# Side-chain swaps in a minibinder against an acyl carrier protein

The target was an acyl carrier protein from an unclassified Solwaraspora.

Target sequence: MPTFTVDDLGALLGEVAGEATGPGPAAADTSYADLGYDSLALLEVSVRVRQTLGVEVPEAAVAVTATPAQTVAQINEILANPPVSAA

Starting binder sequence: SPLNIPAKDRTPEDQIEVMLILLRLMEKEGMKVGHYGGYLEQWEIEVRESAKKRGLNPEDYKPYIDEAKKEFEEIKAAQ

Here is the predicted structure of the unmutated complex.
Amino acid sequence: MPTFTVDDLGALLGEVAGEATGPGPAAADTSYADLGYDSLALLEVSVRVRQTLGVEVPEAAVAVTATPAQTVAQINEILANPPVSAA
Amino acid sequence: SPLNIPAKDRTPEDQIEVMLILLRLMEKEGMKVGHYGGYLEQWEIEVRESAKKRGLNPEDYKPYIDEAKKEFEEIKAAQ
Repeated sequence: MPTFTVDDLGALLGEVAGEATGPGPAAADTSYADLGYDSLALLEVSVRVRQTLGVEVPEAAVAVTATPAQTVAQINEILANPPVSAA
Repeated sequence: SPLNIPAKDRTPEDQIEVMLILLRLMEKEGMKVGHYGGYLEQWEIEVRESAKKRGLNPEDYKPYIDEAKKEFEEIKAAQ
């Protein structure tokens, strides 16, 4: 079963920041605030994740205090355990 | 579209327009905007700081910030 990766997230982060690529695996444990992302950029990423994967990521997993590794972990957990209330 | 402007290059006007675009996209995608109130709160700070760094008066942006907050509350109330 395919999973979402730090590199997949990095591509989205790069698009939002206007950079060729976002943070890679070596930066996966650095907070978004320390990587230079603001809350507007992270909301944009959250919308992009919803559009591409159909996943609504909790705000805490994509807050400026969160890390890319935490975001990836949360996305993969949701993909593995989809909400049962949706049709 | 200001979505194509890198986050680091966005003016306060761009930051406001992007928030309005994102709120409408969230509504379209069926996202619960109430789950994202913390972003709206921090975004206001970010707009005001962006204005200050550019030598602009942050209070000039208050009506536009308030407009985005009103749209957020209208979408939330409808959900």

All structures and binding effects described here, however plausible, were computed rather than measured.

## 1. V18W and E46Y

The binder swaps V18W and E46Y were predicted to destabilize the complex greatly relative to the starting design, the initial reference. Binder V18 had rested against target L40, while binder E46 had hydrogen-bonded to target S39 and the L40 backbone. No reliable binding mode emerged, perhaps because the bulky rings crowded this patch.

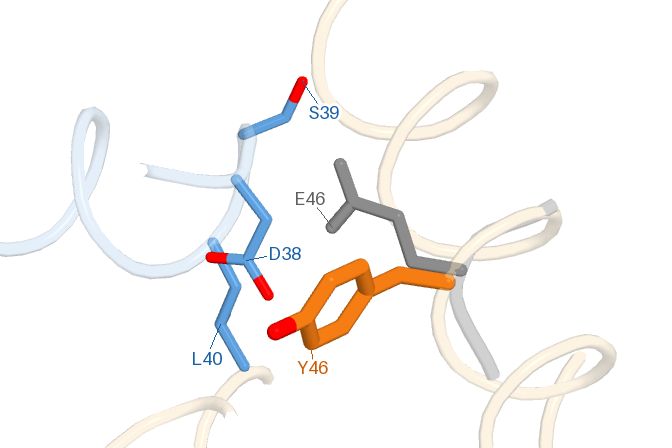
E46Y overlaid on the reference pose near target D38, S39 and L40, with the old side chain gray, the new one orange and target residues blue. In every panel, a dashed line is a polar contact in that particular model; the description keeps to bonds found in a majority of the models.

## 2. A7Q and E29K

A7Q with E29K left predicted binding essentially unchanged, and the reference was kept. Binder Q7 added hydrogen bonds to the target backbone at G36 and D38, whereas binder K29 gave up packing against target R50 and Q51. Gains and losses may have cancelled.

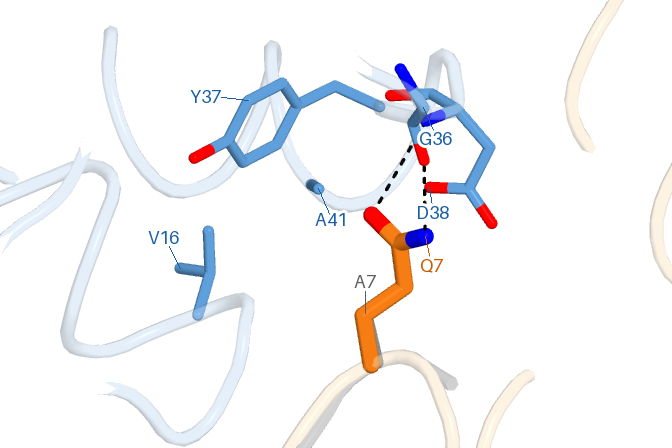
A7Q beside target V16, G36, D38 and A41.

## 3. L22F and H35K

The candidate carrying L22F and H35K underperformed severely in silico. Binder F22 retained target E44 and V47 but lost L43, and binder K35 turned a hydrogen bond with target E56 into a salt bridge. Distant contacts with target V16 and L40 also lapsed, suggesting that one or both swaps disturbed the overall fit.

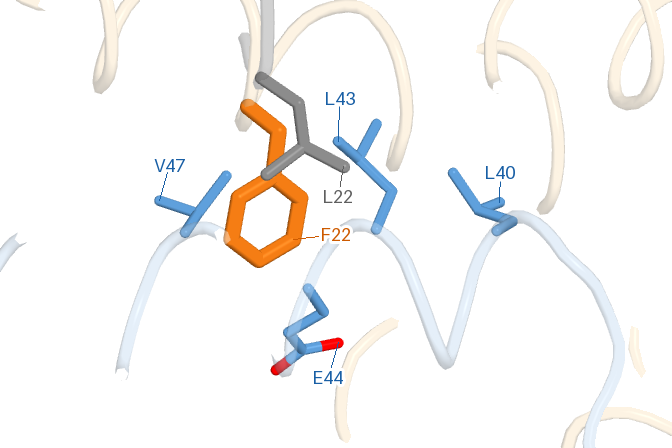
L22F among target L40, L43, E44 and V47.

## 4. E29Y and Y39A

Together, E29Y and Y39A were predicted to stabilize the complex, and this candidate became the reference. In the binder's first helix, Y29 preserved the contacts with target R50 and Q51, reached V47 and hydrogen-bonded to Q51. Tyrosine plausibly suited this partly nonpolar, partly polar surface. In the second helix, binder A39 gave up the old ring's packing against target S39, L42, L43 and E59 but kept its backbone hydrogen bond to E59. Neither swap could be credited alone.

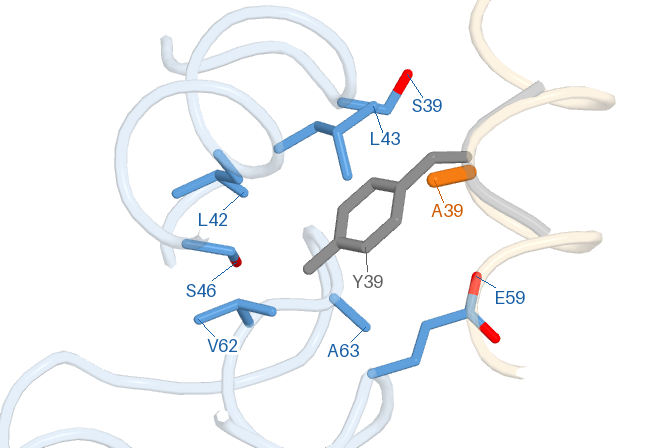
Y39A facing target S39, L42, L43, E59 and V62.

## 5. L25E and A39L

With L25E and A39L, the candidate roughly matched the reference in silico and was not adopted. Binder L39 added packing against target S39, L43 and E59, while binder E25 only grazed target V47, where leucine had packed. Nonpolar contact gained at one site may have offset its loss at the other.

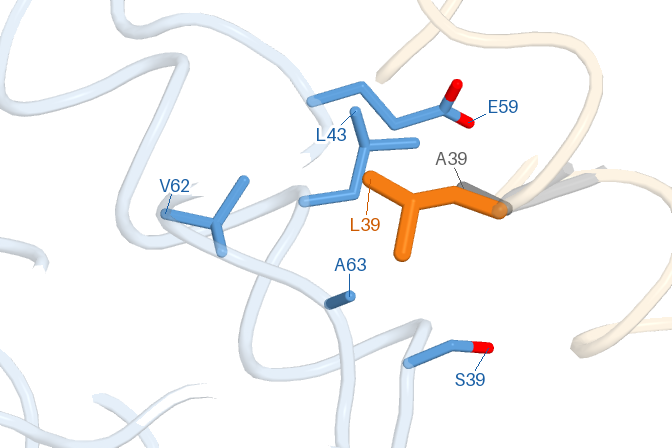
A39L near target S39, L43 and E59.

## 6. M19F and A39G

The M19F and A39G candidate was predicted to bind more weakly. Binder F19 met target L40 and L43 as methionine had, but binder G39 lost the backbone hydrogen bond to target E59. Flexible glycine may have loosened the second helix, although a poor fit of the rigid phenylalanine ring was also possible.

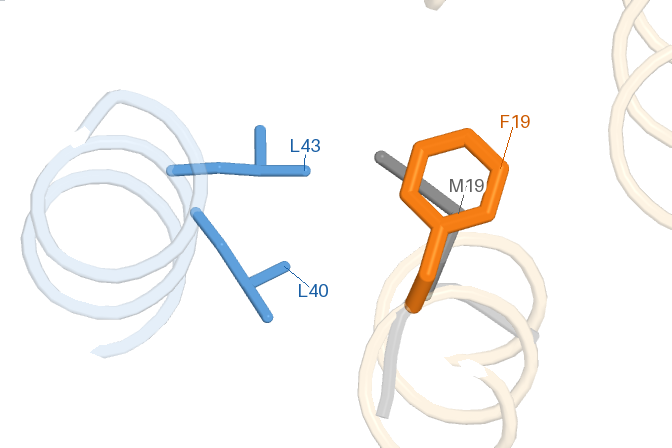
M19F against target L40 and L43.

## 7. L22N and A39H

Combining L22N with A39H gave a candidate that underperformed in silico. Binder H39 recovered tyrosine-like contacts, including a hydrogen bond to the target V62 backbone. Binder N22 lost target L43 and placed a polar amide against V47, where the cost of shedding water may have outweighed any gain.

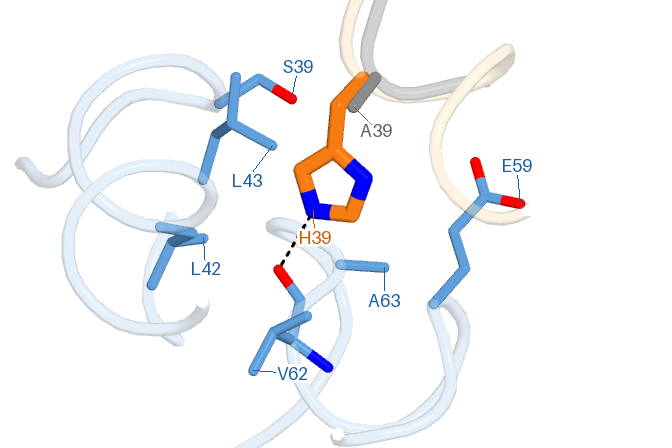
A39H beside target S39, L43, E59 and V62.

## 8. Y29F and E46P

Much weaker binding was predicted for Y29F with E46P. Binder F29 kept its packing but, lacking a hydroxyl, lost the hydrogen bond to target Q51. Binder P46 touched target L40 without replacing glutamate's hydrogen bonds around S39. Proline may also have distorted the binder's second helix.

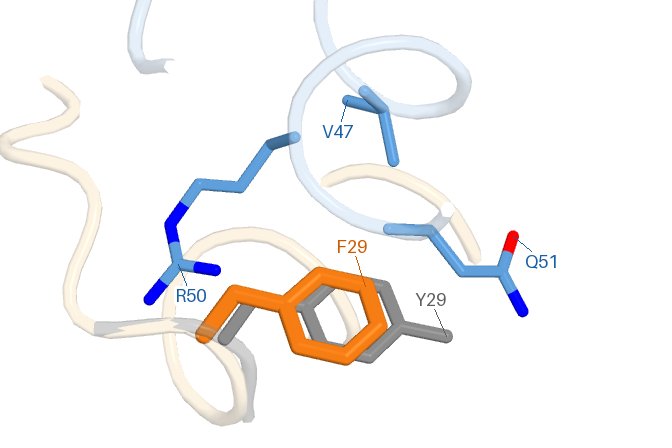
Y29F alongside target V47, R50 and Q51.

## 9. D9Q and H35S

The candidate with D9Q and H35S outperformed the reference in silico and replaced it. Binder loop position 9 had no persistent target contact before or after, and binder S35 lost histidine's hydrogen bond to target E56, which binder M31 now touched. These contacts did not readily explain the gain. Removing a negative charge may have eased repulsion from the acidic target.

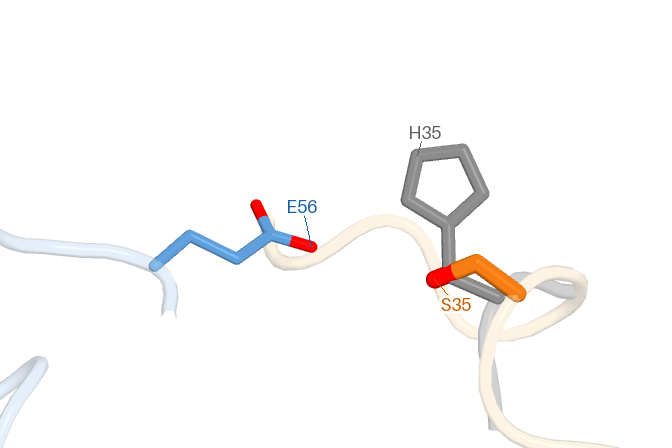
H35S near target E56.

## 10. P6W and Y29L

P6W and Y29L made little difference to predicted stability, so neither was carried forward. Binder position 6 exchanged target G18 for V16, A17 and A41. Binder L29 still lay against target R50 and Q51 but lost V47 and the Q51 hydrogen bond, possibly balancing tryptophan's broader packing.

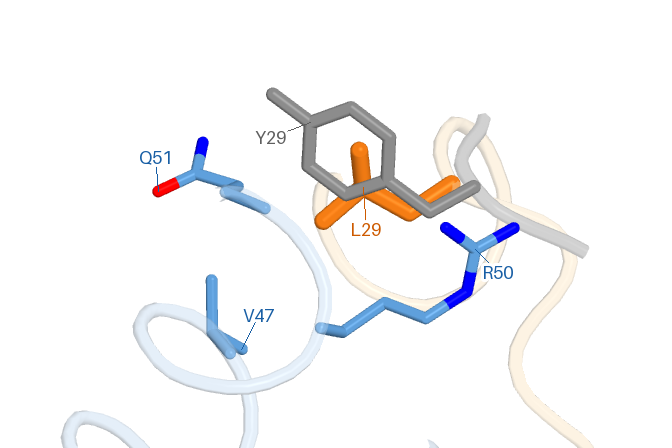
Y29L beside target V47, R50 and Q51.

## 11. L22M and M26E

L22M paired with M26E was predicted to destabilize the complex severely, leaving no dependable docked structure. Binder L22 and M26 had both covered target L43 and V47. Burying a carboxylate on that nonpolar patch seemed a likelier cause than the conservative methionine swap, although the two were not separated.

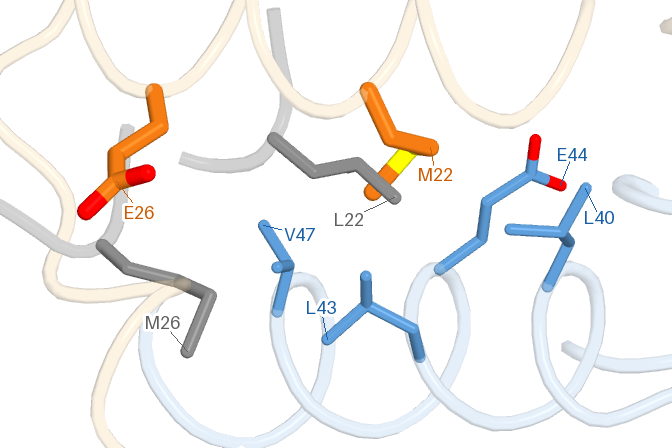
L22M and M26E with target L40, L43, E44 and V47.

## 12. L22D and Y36R

The L22D and Y36R candidate underperformed by a wide margin in silico and could not be placed reliably. Binder L22 and Y36 had approached target L43 from different helices, and Y36 had hydrogen-bonded to target E56 and the V57 backbone. Charged replacements probably suited the area around L43 poorly, despite acidic partners nearby for arginine.

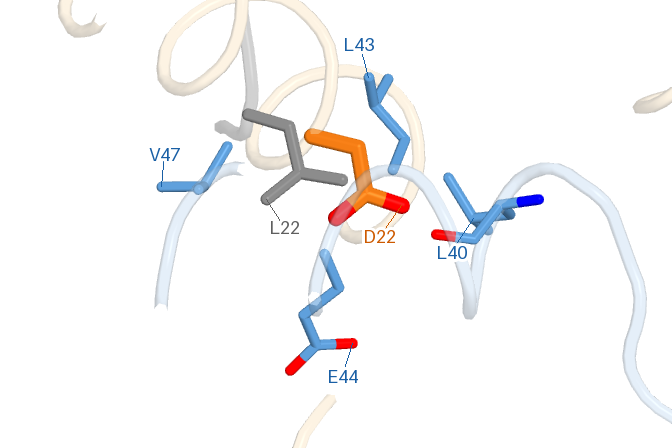
L22D overlaid on the reference pose near target L40, L43, E44 and V47.

## 13. Y36S and G38A

After Y36S and G38A, the binder was predicted to bind more weakly. Its S36 hydrogen-bonded to target E59 but appeared too short to reach L43 or the V57 backbone. Binder positions 38 and 39 both lost their backbone hydrogen bonds to target E59, perhaps because the added methyl group altered the approach.

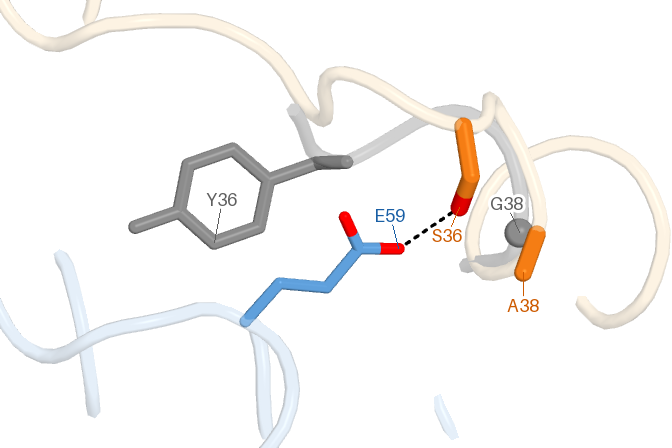
Y36S and G38A near target E59, with the old binder overlaid on the new pose.

## 14. M31E and Y36I

A large destabilization was predicted for M31E with Y36I, and the binding mode became uncertain. Binder M31, in the loop between the helices, had lain across target S46, V47, R50 and E56. Glutamate there may have been repelled by target E56, while binder I36 could not reproduce tyrosine's side-chain hydrogen bonds.

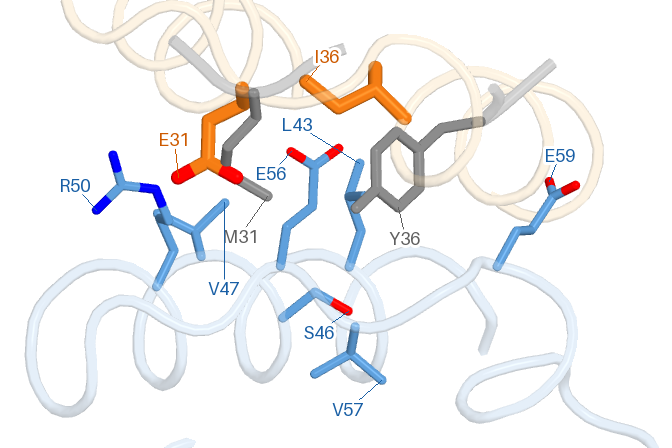
M31E and Y36I overlaid on the reference pose near target L43, V47, R50, E56 and V57.

## 15. L25S and E46L

The candidate bearing L25S and E46L was predicted to bind far more weakly. Binder S25 traded packing against target V47 for a hydrogen bond to Q51, and nonpolar binder L46 could not accept glutamate's hydrogen bonds from the target S39 and L40 backbone. The binder shifted, and its Q15, V18 and M19 all left target L40, consistent with the loss of an anchor.

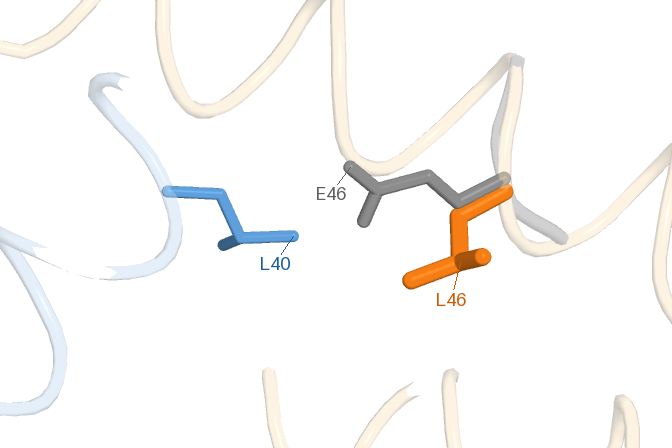
E46L near target L40, with the old binder overlaid on the new pose.

## 16. Q15V and Y36E

Q15V with Y36E underperformed heavily in silico, yielding no trustworthy pose. Binder Q15 had touched target L40, and valine may have been too short to do so. At binder position 36, glutamate removed the ring covering target L43 and probably introduced repulsion from target E56 and E59.

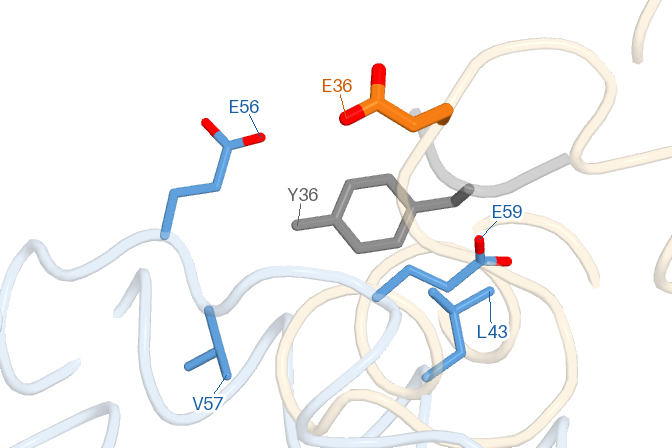
Y36E overlaid on the reference pose near target L43, E56, V57 and E59.

## 17. M19E and E46K

M19E and E46K were jointly predicted to destabilize the complex greatly, and no settled arrangement was found. Binder E46 had sat near the like-charged target D38, so lysine might have seemed attractive, but it could not accept the backbone hydrogen bonds. Binder E19 also put a charge where methionine had covered target L40 and L43. Either change could have been responsible.

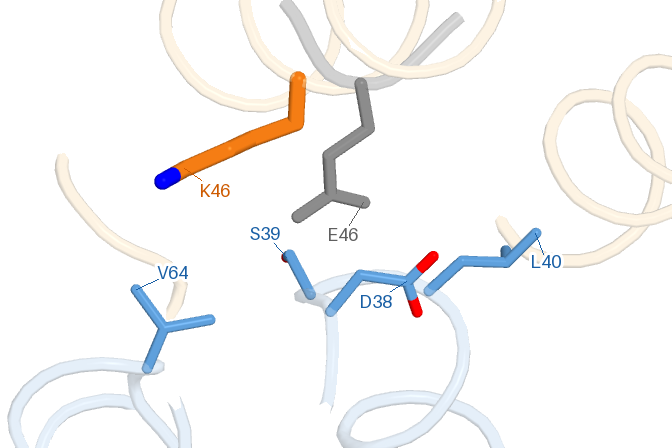
E46K overlaid on the reference pose near target D38, S39, L40 and V64.

## 18. I5M and V18L

With I5M and V18L, the candidate was predicted to bind more tightly and became the reference. Binder M5 formed a backbone-to-backbone hydrogen bond with target V16, which isoleucine had only brushed, and binder L18 stayed against target L40. Binder S1 and P2 now engaged target E44, and binder L3 met target V16. Closer docking of this N-terminal loop may have outweighed the losses, including the salt bridge from binder R10 to target E44 and binder L22's contacts with target L43 and V47.

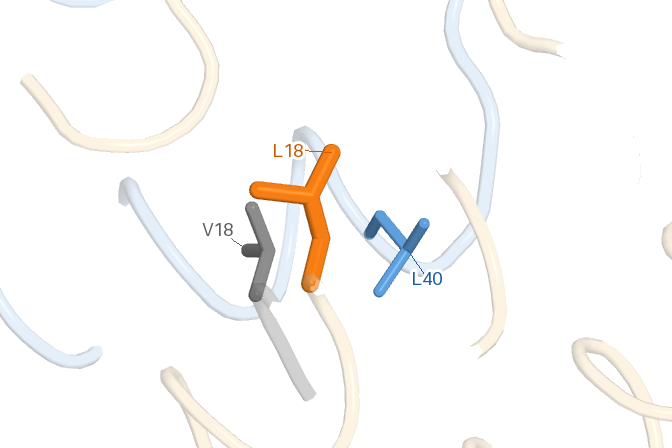
V18L against target L40.

## 19. S1K and N4V

S1K combined with N4V underperformed sharply in silico, and the reference stood. Binder K1 lost serine's hydrogen bond to target E44 without forming a lasting salt bridge. Binder V4 touched target V16 but lost the backbone hydrogen bond to it. Binder P2 and L3 also shed contacts, suggesting that the loop had partly peeled away.

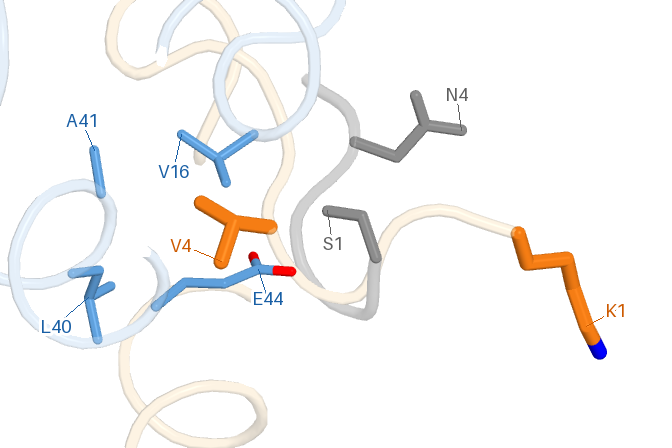
N4V and S1K near target V16, L40, A41 and E44, with the old binder overlaid on the new pose.

## Final design and preferences of the target

Candidate 18 was the best overall and was predicted to bind far more tightly than the starting design. It carried I5M, D9Q, V18L, E29Y, H35S and Y39A.

Final binder sequence: SPLNMPAKQRTPEDQIELMLILLRLMEKYGMKVGSYGGALEQWEIEVRESAKKRGLNPEDYKPYIDEAKKEFEEIKAAQ

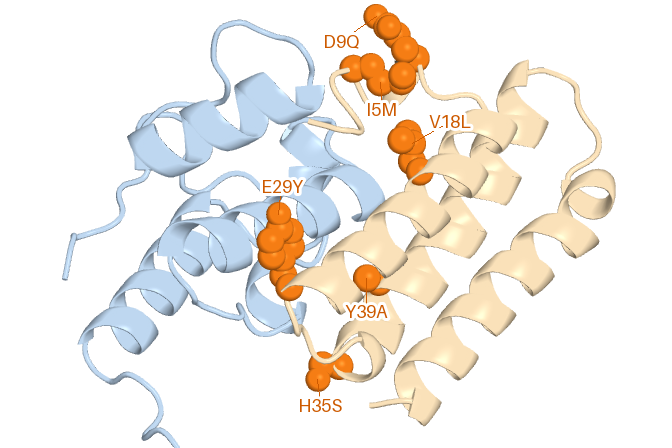
The final complex, with the target pale blue, the binder pale orange and side chains that differ from the start as orange spheres.

Because swaps came in pairs, preferences at single positions remained inferences. The predictions favored aliphatic side chains at binder positions 18, 19, 22, 26 and 31 over the target's nonpolar ridge of L40, L43 and V47. Around that ridge, they favored binder Y36 for packing and a hydrogen bond to the target V57 backbone, binder E46 for hydrogen bonds to target S39, and an N-terminal loop lying along target V16 and E44. Binder position 29 accommodated tyrosine or leucine beside target Q51, and position 39 alanine or leucine, with its backbone bonded to target E59.

The predictions disfavored candidates that put charged or polar groups at binder positions 19, 22, 26 or 31, replaced L22, Y36 or E46, introduced glycine or proline into the second helix, or disrupted the N-terminal hydrogen bonds. Although the target was acidic, trading an established hydrogen bond for a positive charge never appeared in an improved candidate.